Side-chain swaps in a minibinder against toxin YoeB

This site on toxin YoeB from Candidatus Uhrbacteria poses a problem of mixed chemistry. Aromatic and aliphatic side chains lie beside lysines, an arginine and exposed backbone, so a binder has to cover nonpolar surface while leaving polar groups with partners or water. The starting design, a 93-residue minibinder, meets the site with its third and fourth helices and the loop between them. All structures and effects on binding here come from computation, not experiment.

Target sequence: MPVTIWYAPEFKRDYKKLPDEVKEALKARGLLFQGHPFHPLLKTHKLAGALDGVFAFTVDFRHRVLFRFMGKDVVMLLRVGDHSVYRRR

Starting binder: DKKKKRLTKQIKKAIKKMKNKKVKKALKKLLKAIIEADENEEISAEEIEESYMRNTFDIFFMMLESDSDDEELAVFNGIAYLLFRLFRALVSR

The two are predicted to dock like this:
Amino acid sequence: MPVTIWYAPEFKRDYKKLPDEVKEALKARGLLFQGHPFHPLLKTHKLAGALDGVFAFTVDFRHRVLFRFMGKDVVMLLRVGDHSVYRRR
Amino acid sequence: DKKKKRLTKQIKKAIKKMKNKKVKKALKKLLKAIIEADENEEISAEEIEESYMRNTFDIFFMMLESDSDDEELAVFNGIAYLLFRLFRALVSR
């Protein structure tokens, strides 16, 4: 069952800085995520430590999306980027 | 059927709050398409779902590429949830 995707202002700002190539990959993976958030290709997993309660899915070999569930049917996309995305700024 | 009409009214009202004309127009078009699909019994639930997902996702990226501010993003997030609820009402019957 599909989820509703919300996004934080920081996600939009991160997105606008992405190379076009990564934006295209995000479009493909994002559509898959909307229908199947835990699809094996996404490698969706829960984070720990300072990012407890946050999840990540794979956009490409270098880039990830961080997100949080906002209930059963809604996800909030928080950040997108390379490994620096795991550091909050 | 009362639920569908209430959601449609709420969505129309919320769309009026959008400032971005391109996004506003696309949202109106999507709402109209959802309503028309509900009225056509030959359209399967799978076809409705695929169209809903593709169209909402296209508008999502239209918003990401826009110069819309944080307030307009909040309005858009609310509309997306209302559209989802309308979609759910259509395919769960």

Each variant is compared with the parent sequence, meaning the best design up to that point. Residues are the binder's unless identified as the target's.

1. One would expect the F61Y+F84H variant to bind about as tightly as the parent sequence, which stays in place. On helix 3, Phe61 lies against target Tyr15, Leu26 and Lys27, whereas tyrosine hydrogen-bonds to the first and loses the second. On helix 4, His84 gives up phenylalanine's contacts with target Pro2 and Val3 but hydrogen-bonds to target Thr4. The new polar bonds may offset the lost packing.

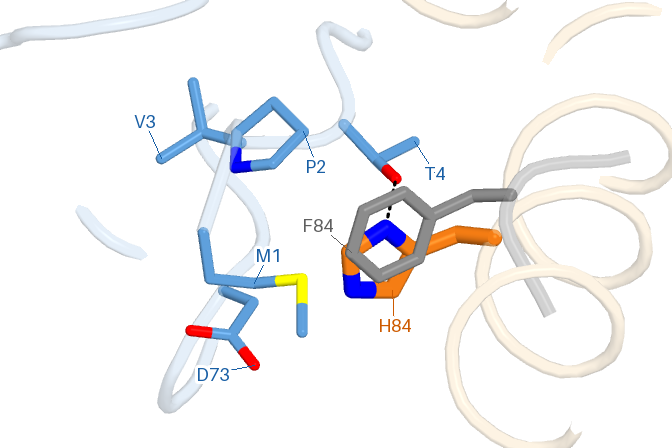
F84H beside target Pro2, Val3, Thr4 and Asp73, with the old side chain gray, the new one orange and target residues blue. Dashes in these pictures mark polar contacts in a single prediction; a bond that most other predictions lack is treated as absent in the text.

2. With D70L, the binder is predicted to bind about as strongly as the parent sequence, and Asp70 stays. Leucine at this helix 4 position still touches target Pro9 but cannot form aspartate's salt bridge with target Arg13, which suggests that the charge pair contributes little overall.

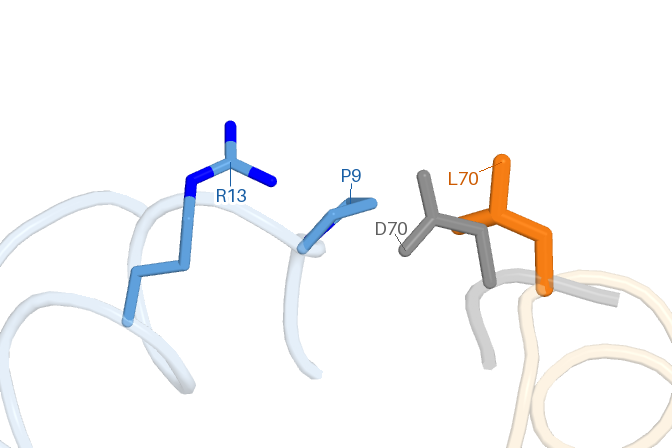
D70L with target Pro9 and Arg13.

3. T56L+L73V is expected to leave binding about as tight, and neither swap is kept. Leu56 on helix 3 loses threonine's hydrogen bond to target Gln34, while the shorter Val73 on helix 4 holds target Tyr7 but no longer reaches target Pro9. Met53 and Phe57 gain contacts with that glutamine, perhaps compensating.

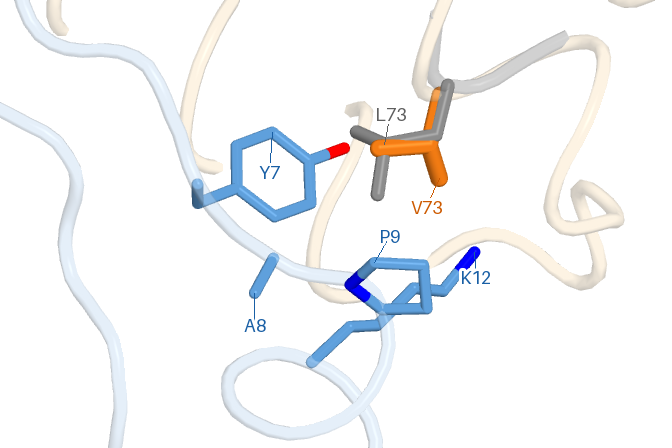
L73V with target Tyr7, Ala8, Pro9 and Lys12.

4. For D70N, computed binding is on par with the parent sequence, which is retained. The neutral amide stays against target Pro9 without the salt bridge to target Arg13. As with leucine, the negative charge appears dispensable.

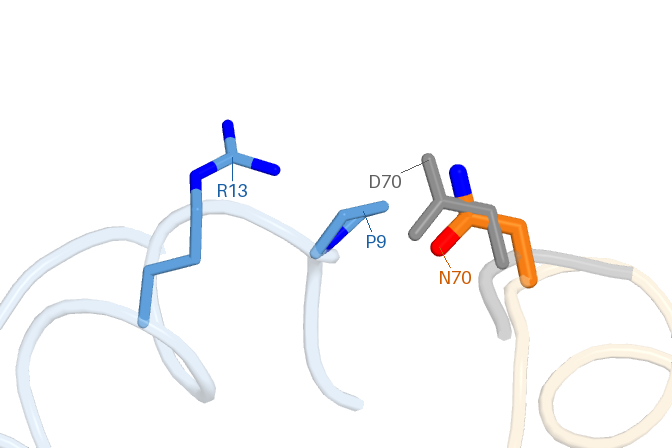
D70N beside target Pro9 and Arg13.

5. The predicted effect of Y81E on binding is negative, so Tyr81 stays. Its ring on helix 4 covers Thr4 and Val74 on the target's strands, and glutamate leaves both for target Trp6. A carboxylate, which is costly to remove from water, is probably a poor replacement for a ring on this largely nonpolar patch.

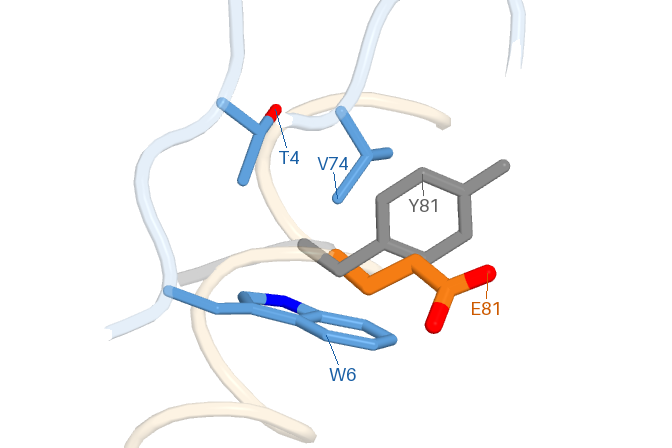
Y81E with target Thr4, Trp6 and Val74.

6. If the binder takes on F84N, its modelled binding is enhanced, and this variant becomes the parent sequence. Phenylalanine spreads over target Pro2, Val3, Thr4 and Asp73; asparagine keeps the threonine contact and hydrogen-bonds to the proline's backbone. Arg88 now bonds to that backbone too, and Tyr52 settles against the same proline. A small amide may satisfy backbone that the ring merely covers, while making room for the arginine.

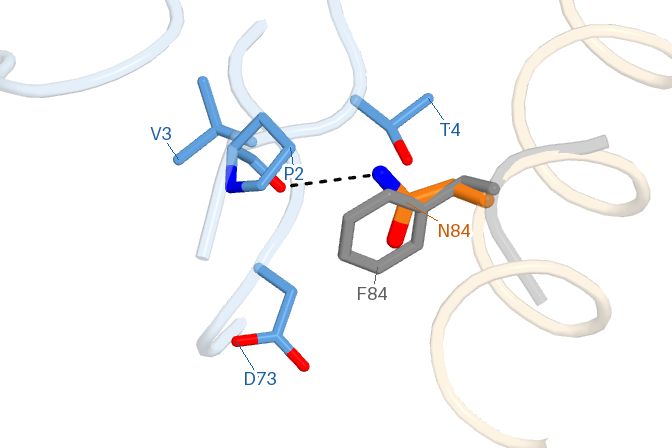
F84N among target Pro2, Val3, Thr4 and Asp73.

7. One would expect A74R to bind about as tightly as the parent sequence, and it is not adopted. Neither alanine nor arginine at this helix 4 position makes lasting contact with the target, which fits the unchanged result.

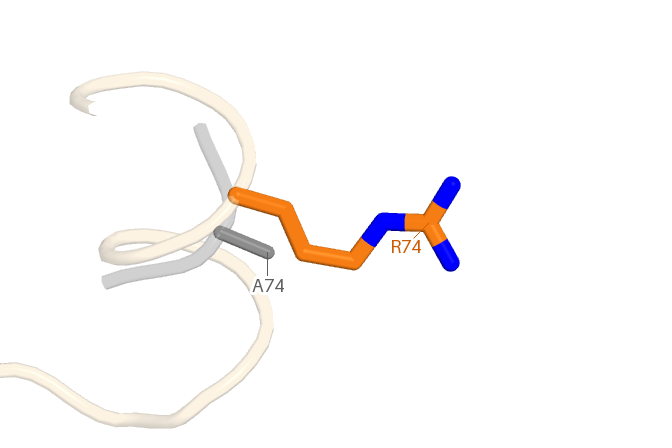
A74R, with no target residue near enough to draw.

8. With M63W+N77V, the binder is predicted to bind far more weakly, and both swaps are dropped. Trp63 on helix 3 keeps methionine's contact with target Tyr7 and adds hydrogen bonding. Val77 on helix 4 still touches target Trp6, but Asn77's hydrogen bonds to that residue and to the backbone of target Tyr7 disappear, as does Asn84's bond to target Pro2. Unpaired target backbone is a plausible cause, though tryptophan's bulk could also contribute.

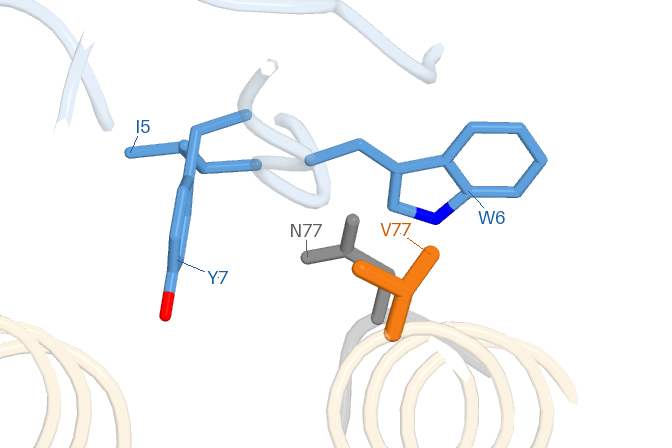
N77V alongside target Ile5, Trp6 and Tyr7.

9. Y52I+M53K is expected to leave the binder holding far less tightly, so the parent sequence stands. On helix 3, Ile52 loses tyrosine's contact with target Pro2, while Lys53 sits against target Pro2, Leu31 and Gln34 as methionine does. Thr56 and Arg88 also lose hydrogen bonds. Lost ring packing, a charge in mostly nonpolar surroundings, or both may be responsible.

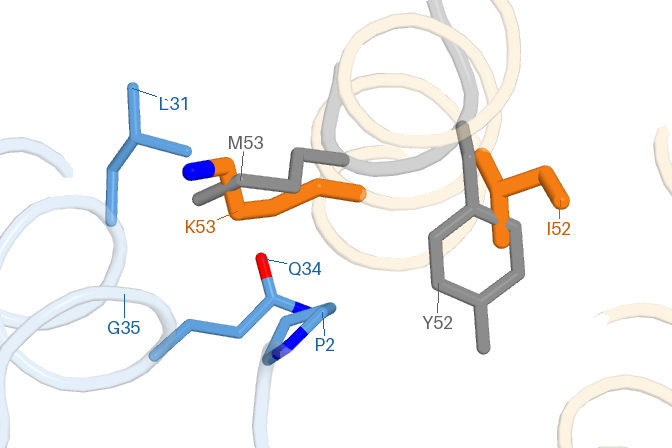
Y52I+M53K with target Pro2, Leu31, Gln34 and Gly35.

10. For N84L, computed binding is far weaker than that of the parent sequence, and Asn84 remains. Leucine touches target Thr4 and Asp73, but the backbone of target Pro2 loses its hydrogen bonds from both position 84 and Arg88. Since leucine and asparagine are similar in size, the amide's advantage probably lies in hydrogen bonding rather than smallness alone.

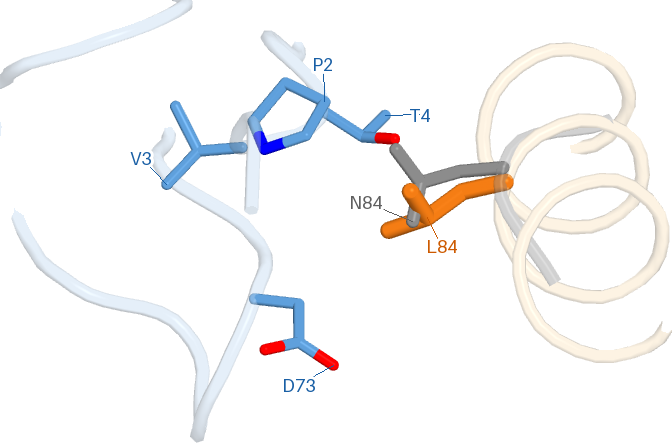
N84L among target Pro2, Val3, Thr4 and Asp73.

11. The predicted effect of F57M on binding is positive, and the swap joins the parent sequence. Phe57 on helix 3 rests against target Lys27 and Leu31, whereas methionine lies over target Gly30, Leu31 and Gln34. Its flexible chain may fit the shallow surface at the glycine better than a rigid ring does. Met63 also gains a backbone hydrogen bond to target Lys12.

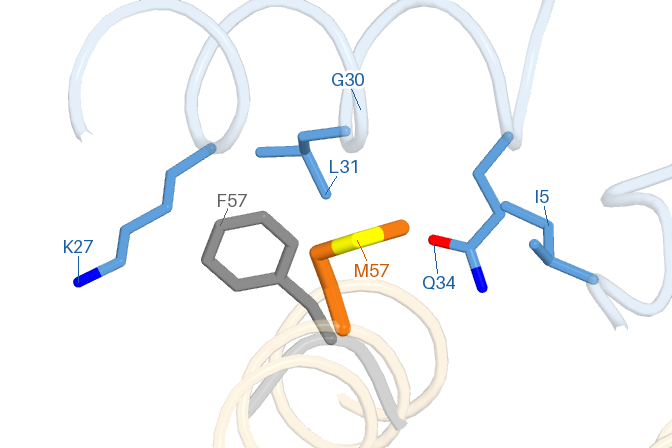
F57M with target Lys27, Gly30, Leu31 and Gln34.

12. If the binder takes on E49A+F60V, its modelled binding is roughly preserved, and the parent sequence is unchanged. Both swaps shorten helix 3 side chains. Ala49 lets go of target Pro2, and Val60 keeps target Ile5 and Tyr7 but loses target Leu77. Neither lost contact appears essential.

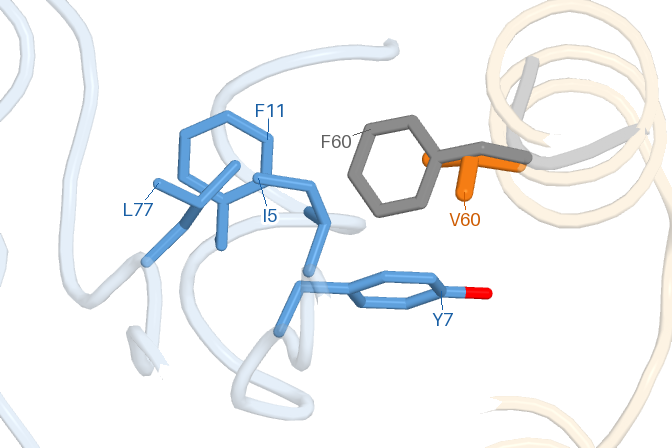
F60V with target Ile5, Tyr7, Phe11 and Leu77.

13. One would expect F60A+L90I to bind more tightly than the parent sequence, and both swaps are carried forward. Of phenylalanine's contacts with target Ile5, Tyr7 and Leu77, Ala60 retains only the tyrosine. Position 90 on helix 4 has no persistent target contact before or after. Elsewhere, Asp58 gains a salt bridge with target Lys27, and Glu65 and Leu73 add packing, although Met63 and Ser66 lose contacts. Removing the ring may let helix 3 settle differently, but neither swap is tested alone.

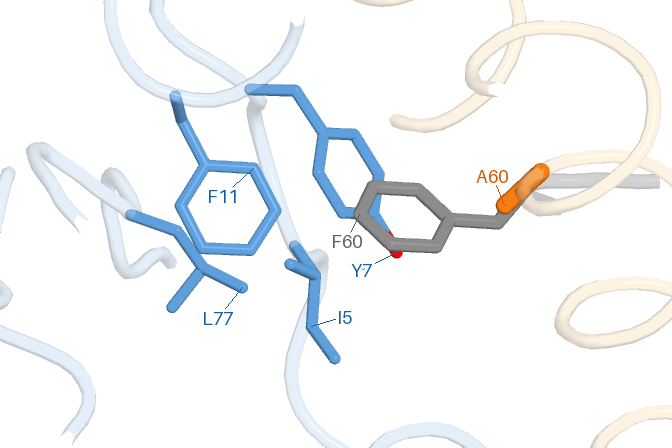
F60A with target Ile5, Tyr7, Phe11 and Leu77.

14. With M53L, the binder is predicted to bind about as strongly as the parent sequence, so Met53 stays. Both side chains lie against target Pro2 and Gln34, and one nonpolar chain apparently substitutes for another of similar size.

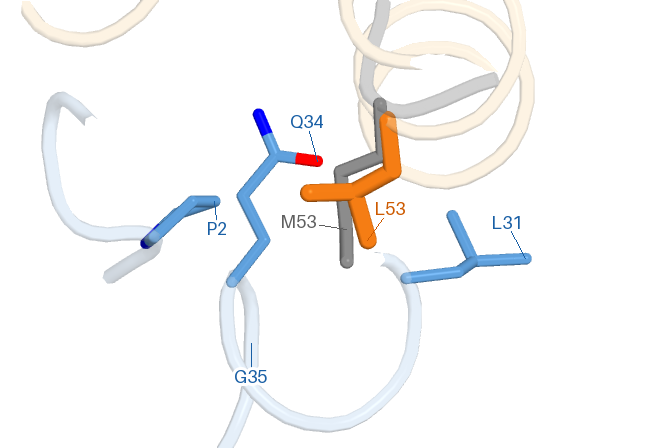
M53L near target Pro2, Leu31 and Gln34.

15. D58N+R88M is expected to leave binding about as tight, and the pair is set aside. On helix 3, Asn58 turns the salt bridge with target Lys27 into a hydrogen bond. On helix 4, Met88 still touches target Met1 but lacks arginine's hydrogen bond to target Pro2 and salt bridge with target Asp73. The contacts do not explain why these losses cost so little.

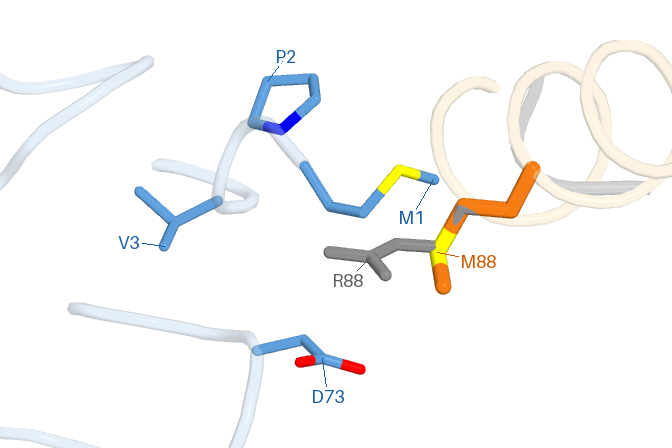
R88M with target Met1, Pro2, Val3 and Asp73.

16. For M53I+L73I, computed binding is on par with the parent sequence, which is retained. Ile53 adds target Leu31 to methionine's contacts, and Ile73 meets target Tyr7, Pro9 and Lys12 as leucine does. Both positions seem tolerant of a change in nonpolar shape.

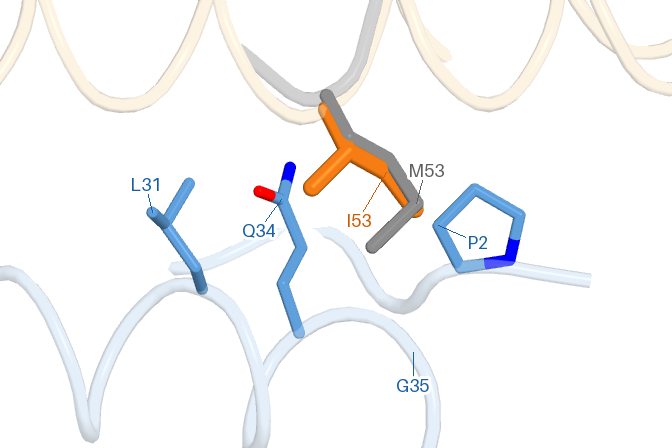
M53I near target Pro2, Leu31 and Gln34.

17. The predicted effect of N77D+R88M on binding is neutral, and neither swap is kept. Asp77 reproduces asparagine's hydrogen bonds with target Trp6 and the backbone of target Tyr7, which may explain why it is tolerated. Met88 gives up arginine's polar contacts and only grazes target Met1.

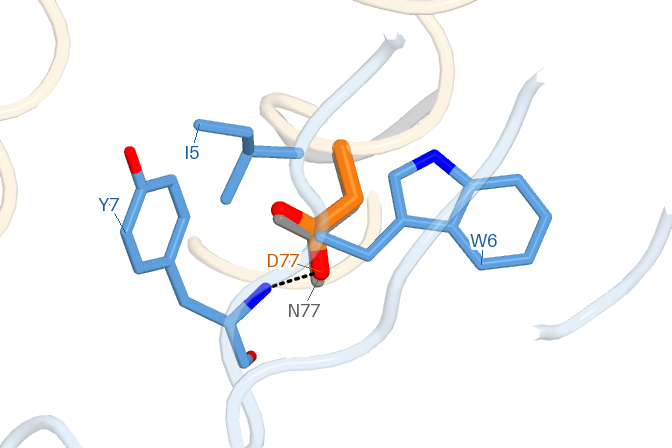
N77D alongside target Ile5, Trp6 and Tyr7.

The best design overall carries F57M+F60A+F84N+L90I. It is predicted to bind far better than the start, and its interface is modelled with confidence.

Final binder: DKKKKRLTKQIKKAIKKMKNKKVKKALKKLLKAIIEADENEEISAEEIEESYMRNTMDIAFMMLESDSDDEELAVFNGIAYLLNRLFRAIVSR

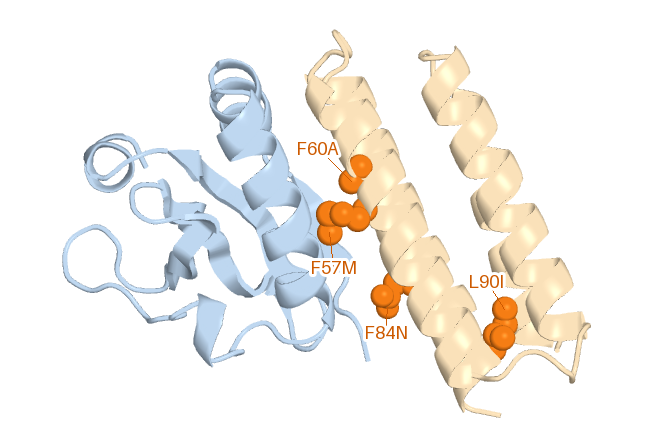
The whole final complex, with the target pale blue, the binder pale orange and side chains that differ from the start as orange spheres.

Along the target's N-terminal segment, the predictions favor short polar side chains that pair with backbone: asparagine at binder position 84, and asparagine or aspartate at 77. Nearby, they favor tyrosine at 81. On helix 3 they favor methionine at 57, a nonpolar chain at 53 beside Tyr52, and alanine at 60, at least together with Ile90. Leu64 against the target's aromatic residues, and Glu65 and Asp67 against its lysines, also form part of the modelled interface, though no variant tests them.

The changes to avoid, by these predictions, are leucine or phenylalanine at 84, glutamate at 81, and the pairs M63W+N77V and Y52I+M53K. The salt bridges from positions 58, 70 and 88 appear replaceable, so backbone pairing and well-fitted nonpolar packing deserve attention first.